# Designing a nanobody against SdhE

The target, FAD assembly factor SdhE from Gammaproteobacteria: MSDKSKLLWRCRRGVKELDVLFTRFVDTSYDALSAAEKEAFNKLLEIEDPEILGFMLYGDIPKDQNVARIVEKICTDL

The starting nanobody: EVQLVESGGGLVQPGGSLRLSCAASGFRVSVNDFGWFRQAPGQEREFVALIRAIGSTTDYSDSAKGRFTISRDNAKNTVYLQMNSLKPEDTGVYFCAAVLLGESLYSPSDYKYWGQGTQVTVSS

The predicted pose of the binder on its target:
């Protein structure tokens, strides 16, 4: 199983909105991310879904600045 | 608190133009699909235009096509409806509506968040 396929498994949260946002981001933007940005994305995927939805829908700000930057990238690169 | 606030309505002569704004607060315009609907007295809300978050894909009612343009400005957290070549039958209250990544966008029941509306009157 490729690293990207493993990543896509982690992106499928069972929440429609997150599944769409994460899967699209991985398909369109992930490969061009820096190593630090990829690490921040992996950290984002470890956060519980209700908290992630707060970031994506309501503009709640993640405590980790690198995670905050990746959230902004996901919500902008549509 | 999520709010959508429409503005830019008014009285205009036939053939004129108006630009409606839908300013959003409490959520991200960039990840929501938006629609504009209009309602004349005694009528149900009628689909006018939609814009999807993904790809900014748009569609229009038959009566709006070619005259109206929906757009979004993510930096201003605002959606617009540019209305050109206005006709008396365009008169009504215009509502902005939003839903997070919806499937169908043509019915009022497809949307979760609604503004209070802005009046557009096209009259000599």
């Amino acid at each position: 199983m490729s690293d990207k396929s493993k990543l896509l498994w982690r992106c499928r949260r069972g929440v429609k909105e997150l599944d769409v946002l994460f899967t699209r981001f991985v398909d369109t933007s992930y490969d061009a991310l820096s190593a630090a940005e990829k690490e921040a994305f992996n950290k984002l995927l470890e956060i519980e879904d209700p908290e992630i939805l707060g970031f994506m829908l309501y503009g709640d700000i993640p405590k980790d600045q690198n995670v905050a930057r990746i959230v902004e990238k996901i919500c902008t690169d549509l | 608190e999520v709010q959508l606030v429409e503005s830019g309505g008014g009285l205009v002569q036939p053939g004129g133009s108006l630009r409606l704004s839908c300013a959003a607060s409490g959520f991200r315009v960039s990840v929501n699909d938006f629609g504009w609907f209009r309602q004349a007295p005694g009528q149900e809300r009628e689909f006018v235009a939609l814009i999807r978050a993904i790809g900014s894909t748009t569609d229009y009612s038959d009566s709006a096509k070619g005259r109206f343009t929906i757009s979004r400005d993510n930096a201003k957290n605002t959606v617009y409806l540019q209305m050109n070549s206005l006709k008396p039958e365009d008169t009504g209250v215009y509502f902005c509506a939003a839903v997070l990544l919806g499937e169908s966008l043509y019915s009022p029941s497809d949307y979760k968040y609604w503004g209070q509306g802005t009046q557009v009157t096209v009259s000599s």

The site on SdhE comprised the helical residues K16, E17, V20, L21, R24, F55 to Y58, V71, E72 and C75, plus G59 and L78 in loops. The starting binder reached it with all three complementarity-determining regions (CDRs). Numbering is sequential along each chain and follows no antibody scheme.

Each step made one change to the parent sequence, meaning the best design up to that point. All structures and outcomes came from comparing computer predictions, and nothing was measured.

## Step 1: L100V

Binder L100, in CDR3, lay against target E17 and L57. With valine there, predicted affinity rose, and the variant became the parent sequence. V100 kept both partners, while binder V31 reached target L57 and binder L101 gained a backbone hydrogen bond to target K16. The benefit may have come from these neighbours settling differently.

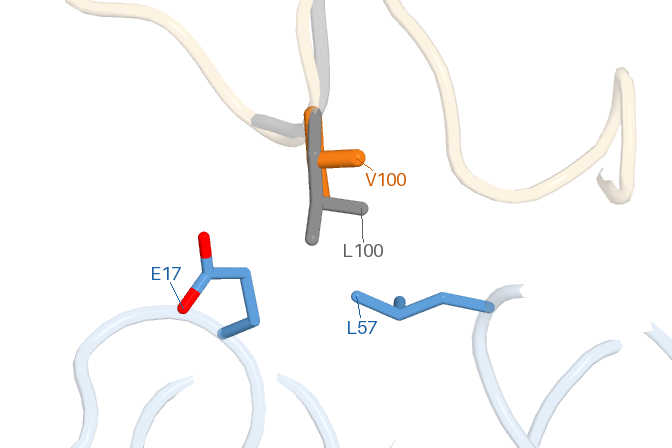
L100V beside target E17 and L57, with the old side chain gray, the new one orange and target residues blue. In every panel, a dashed line is a polar contact in that particular model; a bond that most other predictions lack is treated as absent in the text.

## Step 2: T57I

Binder T57, in CDR2, had no consistent contact with SdhE. Computed binding went down with isoleucine. I57 found no partner either, and the backbone hydrogen bond between binder G55 and target L78 disappeared, suggesting an indirect disturbance of the loop.

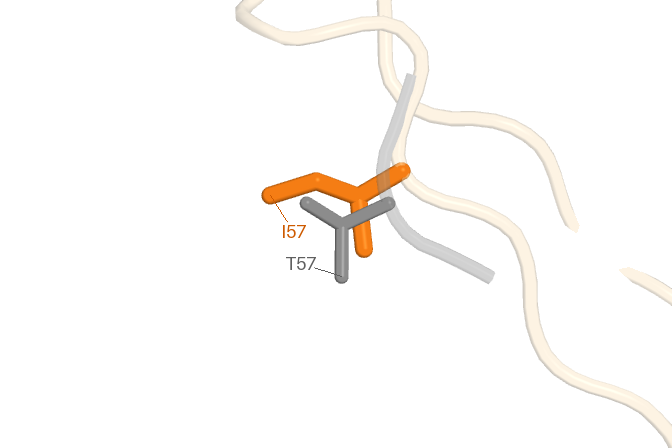
T57I, with no target residue near enough to show.

## Step 3: G55A

Alanine replaced the CDR2 glycine whose backbone bonded to that of target L78. The variant was predicted to bind much more weakly. The bond survived, so the contacts offered no explanation. Perhaps this position needed glycine's small size or backbone freedom.

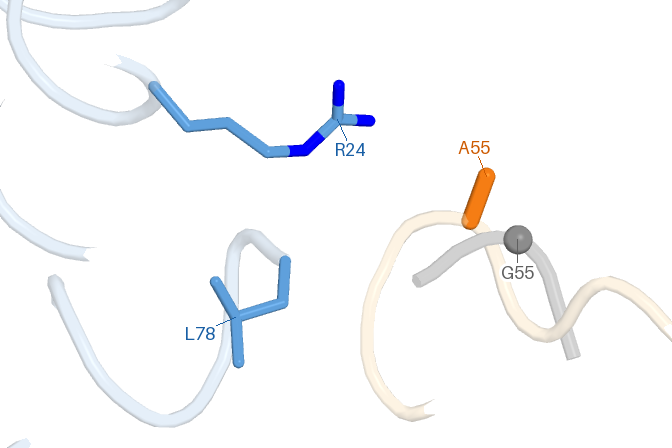
G55A near target R24 and L78.

## Step 4: R28I

Binder R28, in CDR1, hydrogen-bonded to the backbone of target F55 and M56, formed a salt bridge with E72 and touched C75. Its own backbone bonded to that of target L57. Predicted affinity fell sharply with isoleucine. I28 kept the L57 bond and packed against target M56, L57, G59 and C75, but this apparently could not replace arginine's polar interactions.

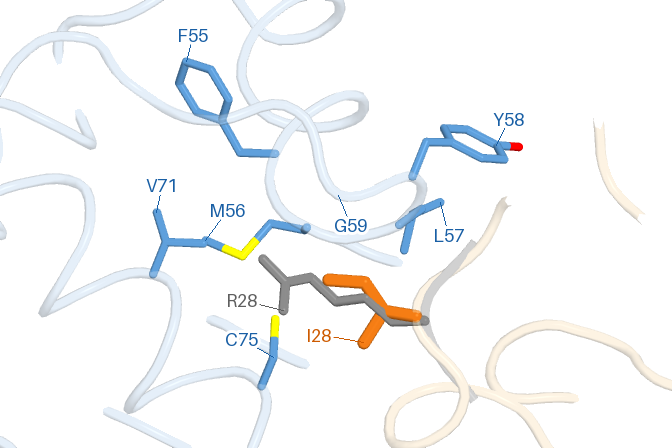
R28I among target F55 to G59, V71 and C75.

## Step 5: I54T

In CDR2, binder I54 only grazed target V20, R24 and L78. Threonine made a far poorer predicted binder. T54 brushed R24 alone, and binder G55 lost its bond to target L78. Extra packing by binder R28 and L101 did not compensate. The larger, nonpolar isoleucine may have helped hold CDR2 in place.

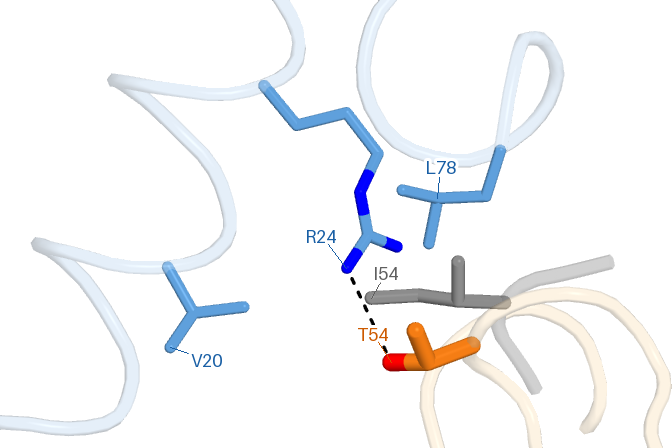
I54T with target V20, R24 and L78.

## Step 6: L101Y

Binder L101, in CDR3, rested on target V20 and made a backbone hydrogen bond to K16. Computed binding dropped steeply with tyrosine. Y101 kept those contacts and added target E17 and L21, so touching more residues was no guarantee of a better fit. Its rigid, polar-tipped ring may have suited this patch poorly.

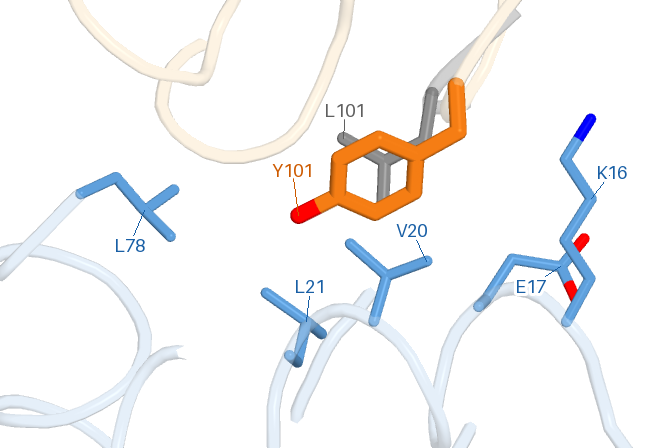
L101Y with target K16, E17, V20, L21 and L78.

## Step 7: A53M

Binder A53, in CDR2, made glancing contact with target L78. With methionine, the nanobody was predicted to bind far more weakly. It could no longer be placed reliably on SdhE, possibly because there was no room for a long side chain.

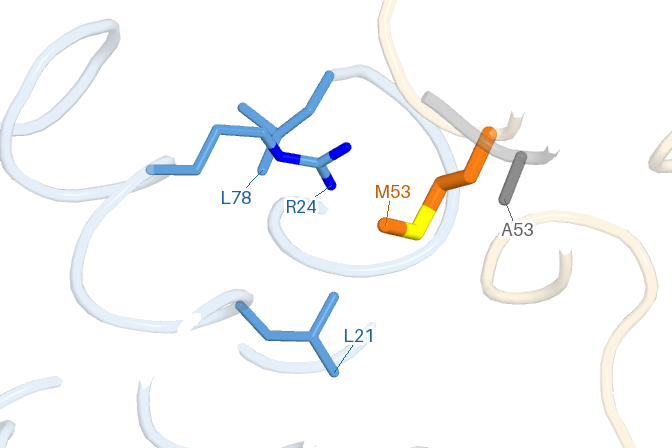
A53M near target L21, R24 and L78.

## Step 8: R28T

Threonine replaced binder R28, which bonded to the target backbone at F55 to L57 and paired with E72. Predicted affinity fell a long way, and the binding geometry became uncertain. Threonine can donate a hydrogen bond, but it is uncharged and was probably too short to reach arginine's partners.

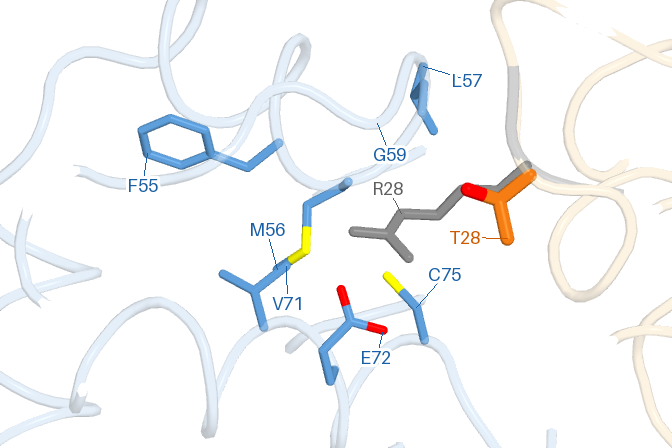
R28T laid onto the parent's pose, with target F55, M56, L57, E72 and C75.

## Step 9: V100F

Binder V100 touched target E17 and L57. The phenylalanine variant was predicted to bind more tightly and became the parent sequence. F100 kept both contacts and extended to target L21, although the contacts that binder V31 and L101 had gained in step 1 were lost. The ring plausibly covered the nonpolar surface between the target leucines better.

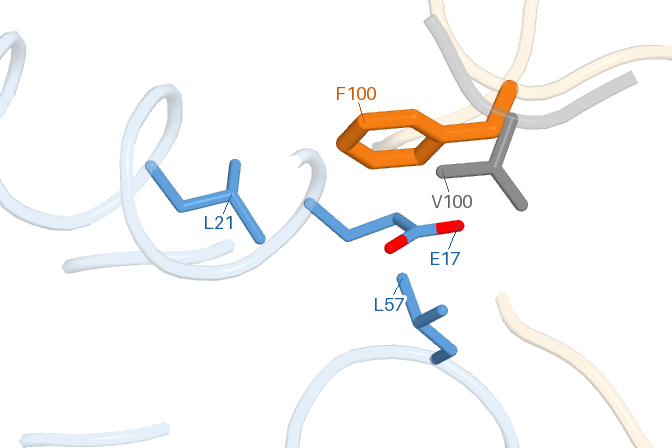
V100F with target E17, L21 and L57.

## Step 10: S30L

Binder S30, in CDR1, hydrogen-bonded to the backbone of target C75. Leucine sent computed binding sharply down. L30 still lay against C75 but had no hydroxyl to offer, and the missing bond was the likely cost.

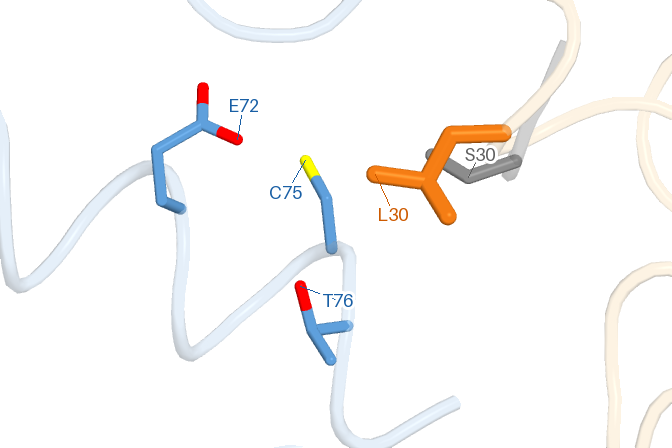
S30L near target E72, C75 and T76.

## Step 11: E103R

This change reversed the charge of binder E103, a CDR3 residue without a regular target partner. The result was a poorer predicted binder. R103 made no lasting contact either, leaving the loss unexplained, though longer-range electrostatics may have contributed.

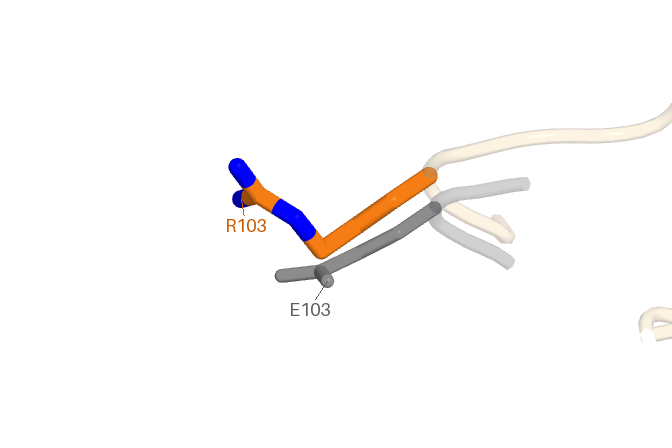
E103R, with no target residue close by.

## Step 12: S107R

Binder S107, also in CDR3, did not consistently touch SdhE. With arginine, predicted affinity stayed about the same, and the change was not kept. R107 likewise found no stable partner, which probably explains the tolerance.

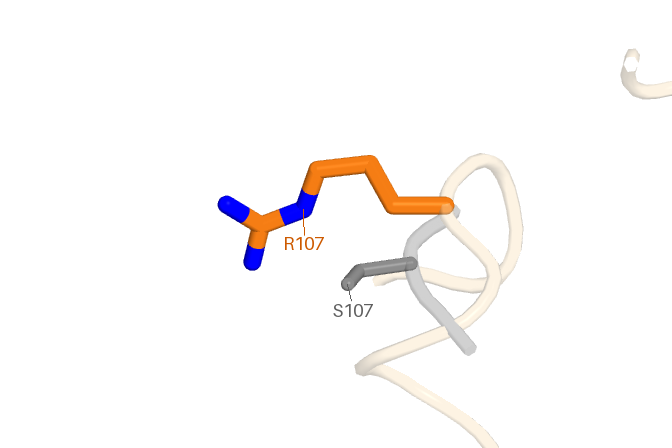
S107R, with the target too distant to be drawn.

## Step 13: R28D

Binder R28 now touched target G59 as well as C75, alongside its hydrogen bonds and its salt bridge to E72. The aspartate variant was predicted to bind much more weakly, and no dependable arrangement of the complex emerged. A short, negative side chain could not donate those bonds and may have repelled E72.

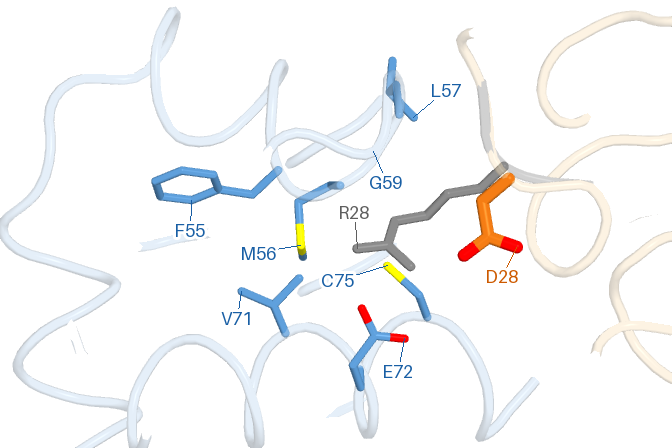
R28D overlaid on the parent's pose, with target F55, M56, G59, E72 and C75.

## Step 14: R28G

Glycine removed the binder side chain that linked target F55, M56 and E72. Computed binding went far down, and the nanobody's placement was doubtful. Glycine could in principle still bond to the backbone of target L57, so that interaction alone seemed insufficient.

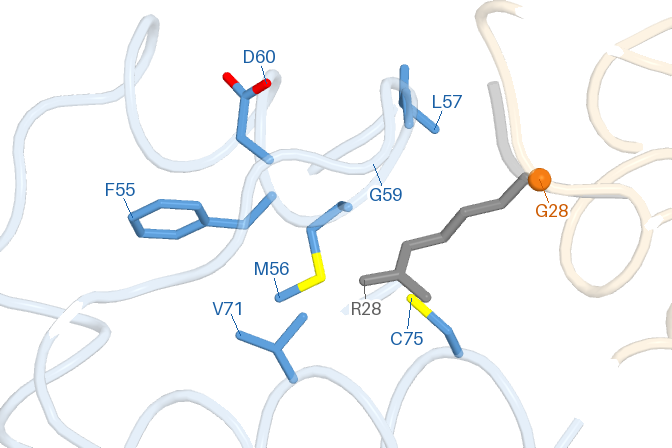
R28G near target F55, M56, L57, G59 and C75.

## Step 15: R28F

An aromatic ring took the place of binder R28 beside target F55 to L57, G59, E72 and C75. Predicted affinity fell heavily, with no trustworthy model of the complex. Bulk was apparently no substitute for arginine's positive charge and hydrogen-bond donors.

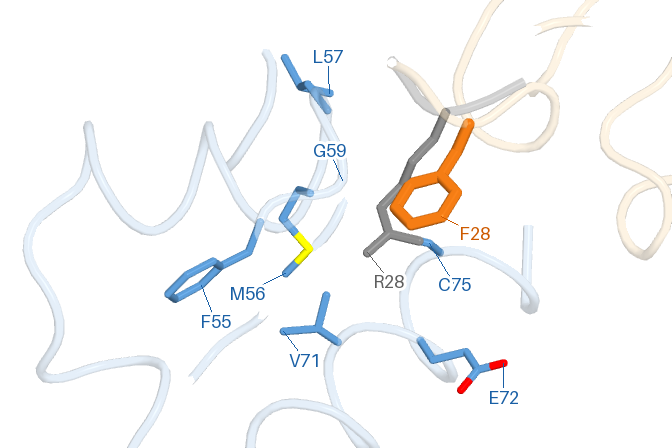
R28F among target F55 to L57, G59, E72 and C75.

## Step 16: N32V

Binder N32, in CDR1, had no persistent target contact. Valine gave a better predicted binder and was carried forward. V32 did not engage SdhE either, but binder V31 gained target L21 and L57, binder F100 exchanged target L21 for Y58, and binder R28 left target G59. The branched valine may have shaped CDR1 so that its neighbour packed better.

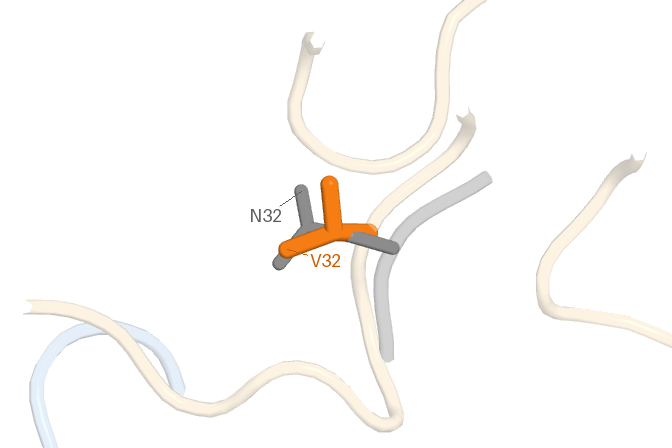
N32V, with no target residue within drawing distance.

## Step 17: G55I

Binder G55 still shared a backbone hydrogen bond with target L78. With isoleucine, computed binding went down greatly, and the complex could not be modelled with confidence. Together with step 3, this suggested that a side chain here crowded or strained the loop.

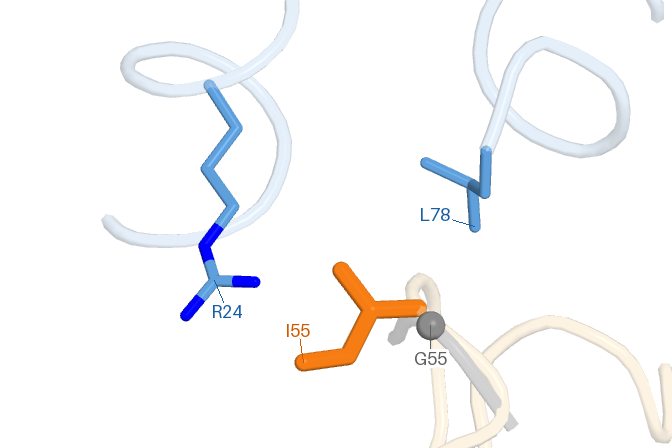
G55I beside target R24 and L78.

## Step 18: F100V

Binder F100 now packed against target E17, L57 and Y58, with a backbone hydrogen bond to K16. When valine returned, predicted affinity fell. V100 retained only E17 and L57. Binder F27 picked up target Y58, but binder Y113 lost its hydrogen bond to that residue, and binder V31 lost target L57. The ring seemed to support the surrounding contacts too.

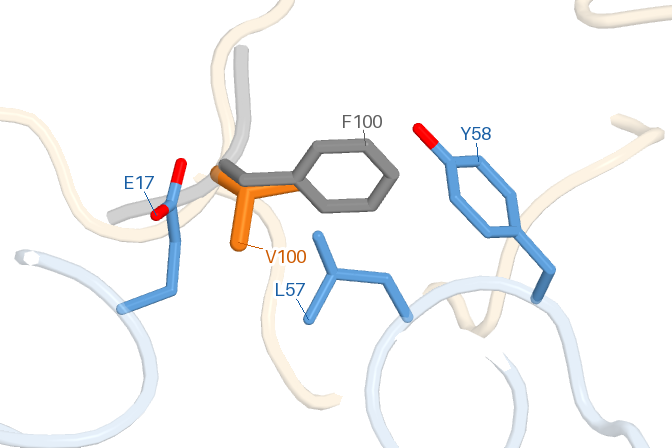
F100V with target E17, L57 and Y58.

## Step 19: F100Y

Tyrosine added a hydroxyl to the binder ring lying against target E17, L57 and Y58. This variant was predicted to bind far more weakly. Y100 kept L57 and Y58 but lost E17 and the K16 bond. Binder V31 also lost target L78, and binder Y113 its bond to target Y58. The hydroxyl may have been costly to bury, displacing the ring.

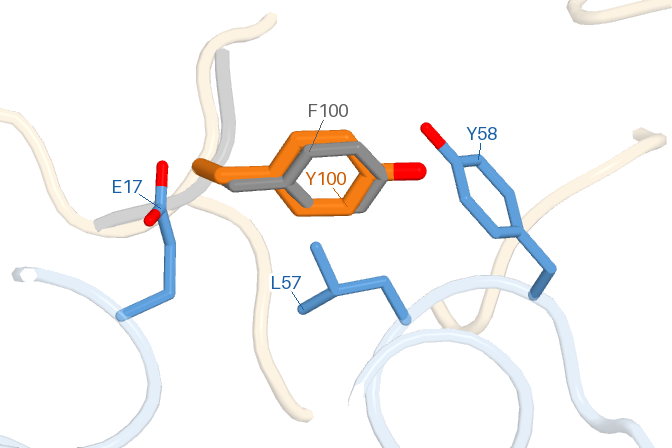
F100Y with target E17, L57 and Y58.

## The final design

The best design overall came from step 16: EVQLVESGGGLVQPGGSLRLSCAASGFRVSVVDFGWFRQAPGQEREFVALIRAIGSTTDYSDSAKGRFTISRDNAKNTVYLQMNSLKPEDTGVYFCAAVFLGESLYSPSDYKYWGQGTQVTVSS

It differed from the start by N32V and L100F, the latter reached through valine. It was predicted to bind far more tightly than the starting nanobody, with a confidently modelled interface.

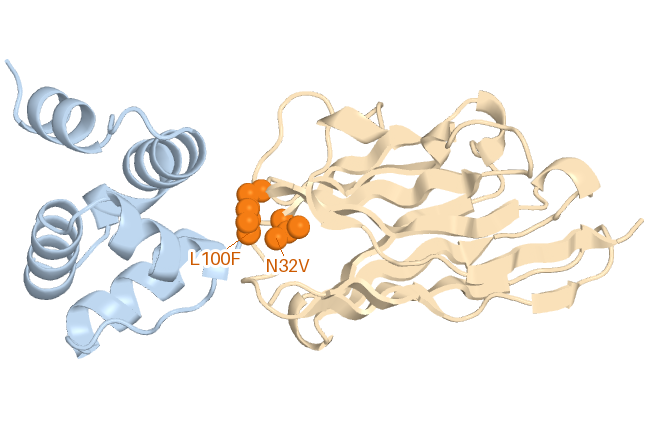
The final complex, with SdhE pale blue, the nanobody pale orange and its changed side chains, V32 and F100, as orange spheres.

## What SdhE wants from a binder

The predictions favored polar anchors beside a nonpolar patch. Binder position 28 needed arginine to reach the backbone of target F55 and M56 and the charge of E72, and every replacement tried fared much worse. At binder position 30, serine's bond to target C75 was preferred to leucine's packing.

For the patch around target V20, L21, L57 and Y58, the predictions favored phenylalanine at binder position 100 and leucine at 101. Binder V31, never varied, packed there too, apparently helped by valine at 32. Near target R24 and L78, CDR2 did best with a small A53, a nonpolar I54 and glycine at 55.

The changes to avoid in the binder were tyrosine at 100 or 101, added bulk at 53 or 55, threonine at 54, and loss of the side-chain hydrogen bonds at 28 or 30. Positions without direct contacts also deserved care, since T57I and E103R both lowered predicted affinity.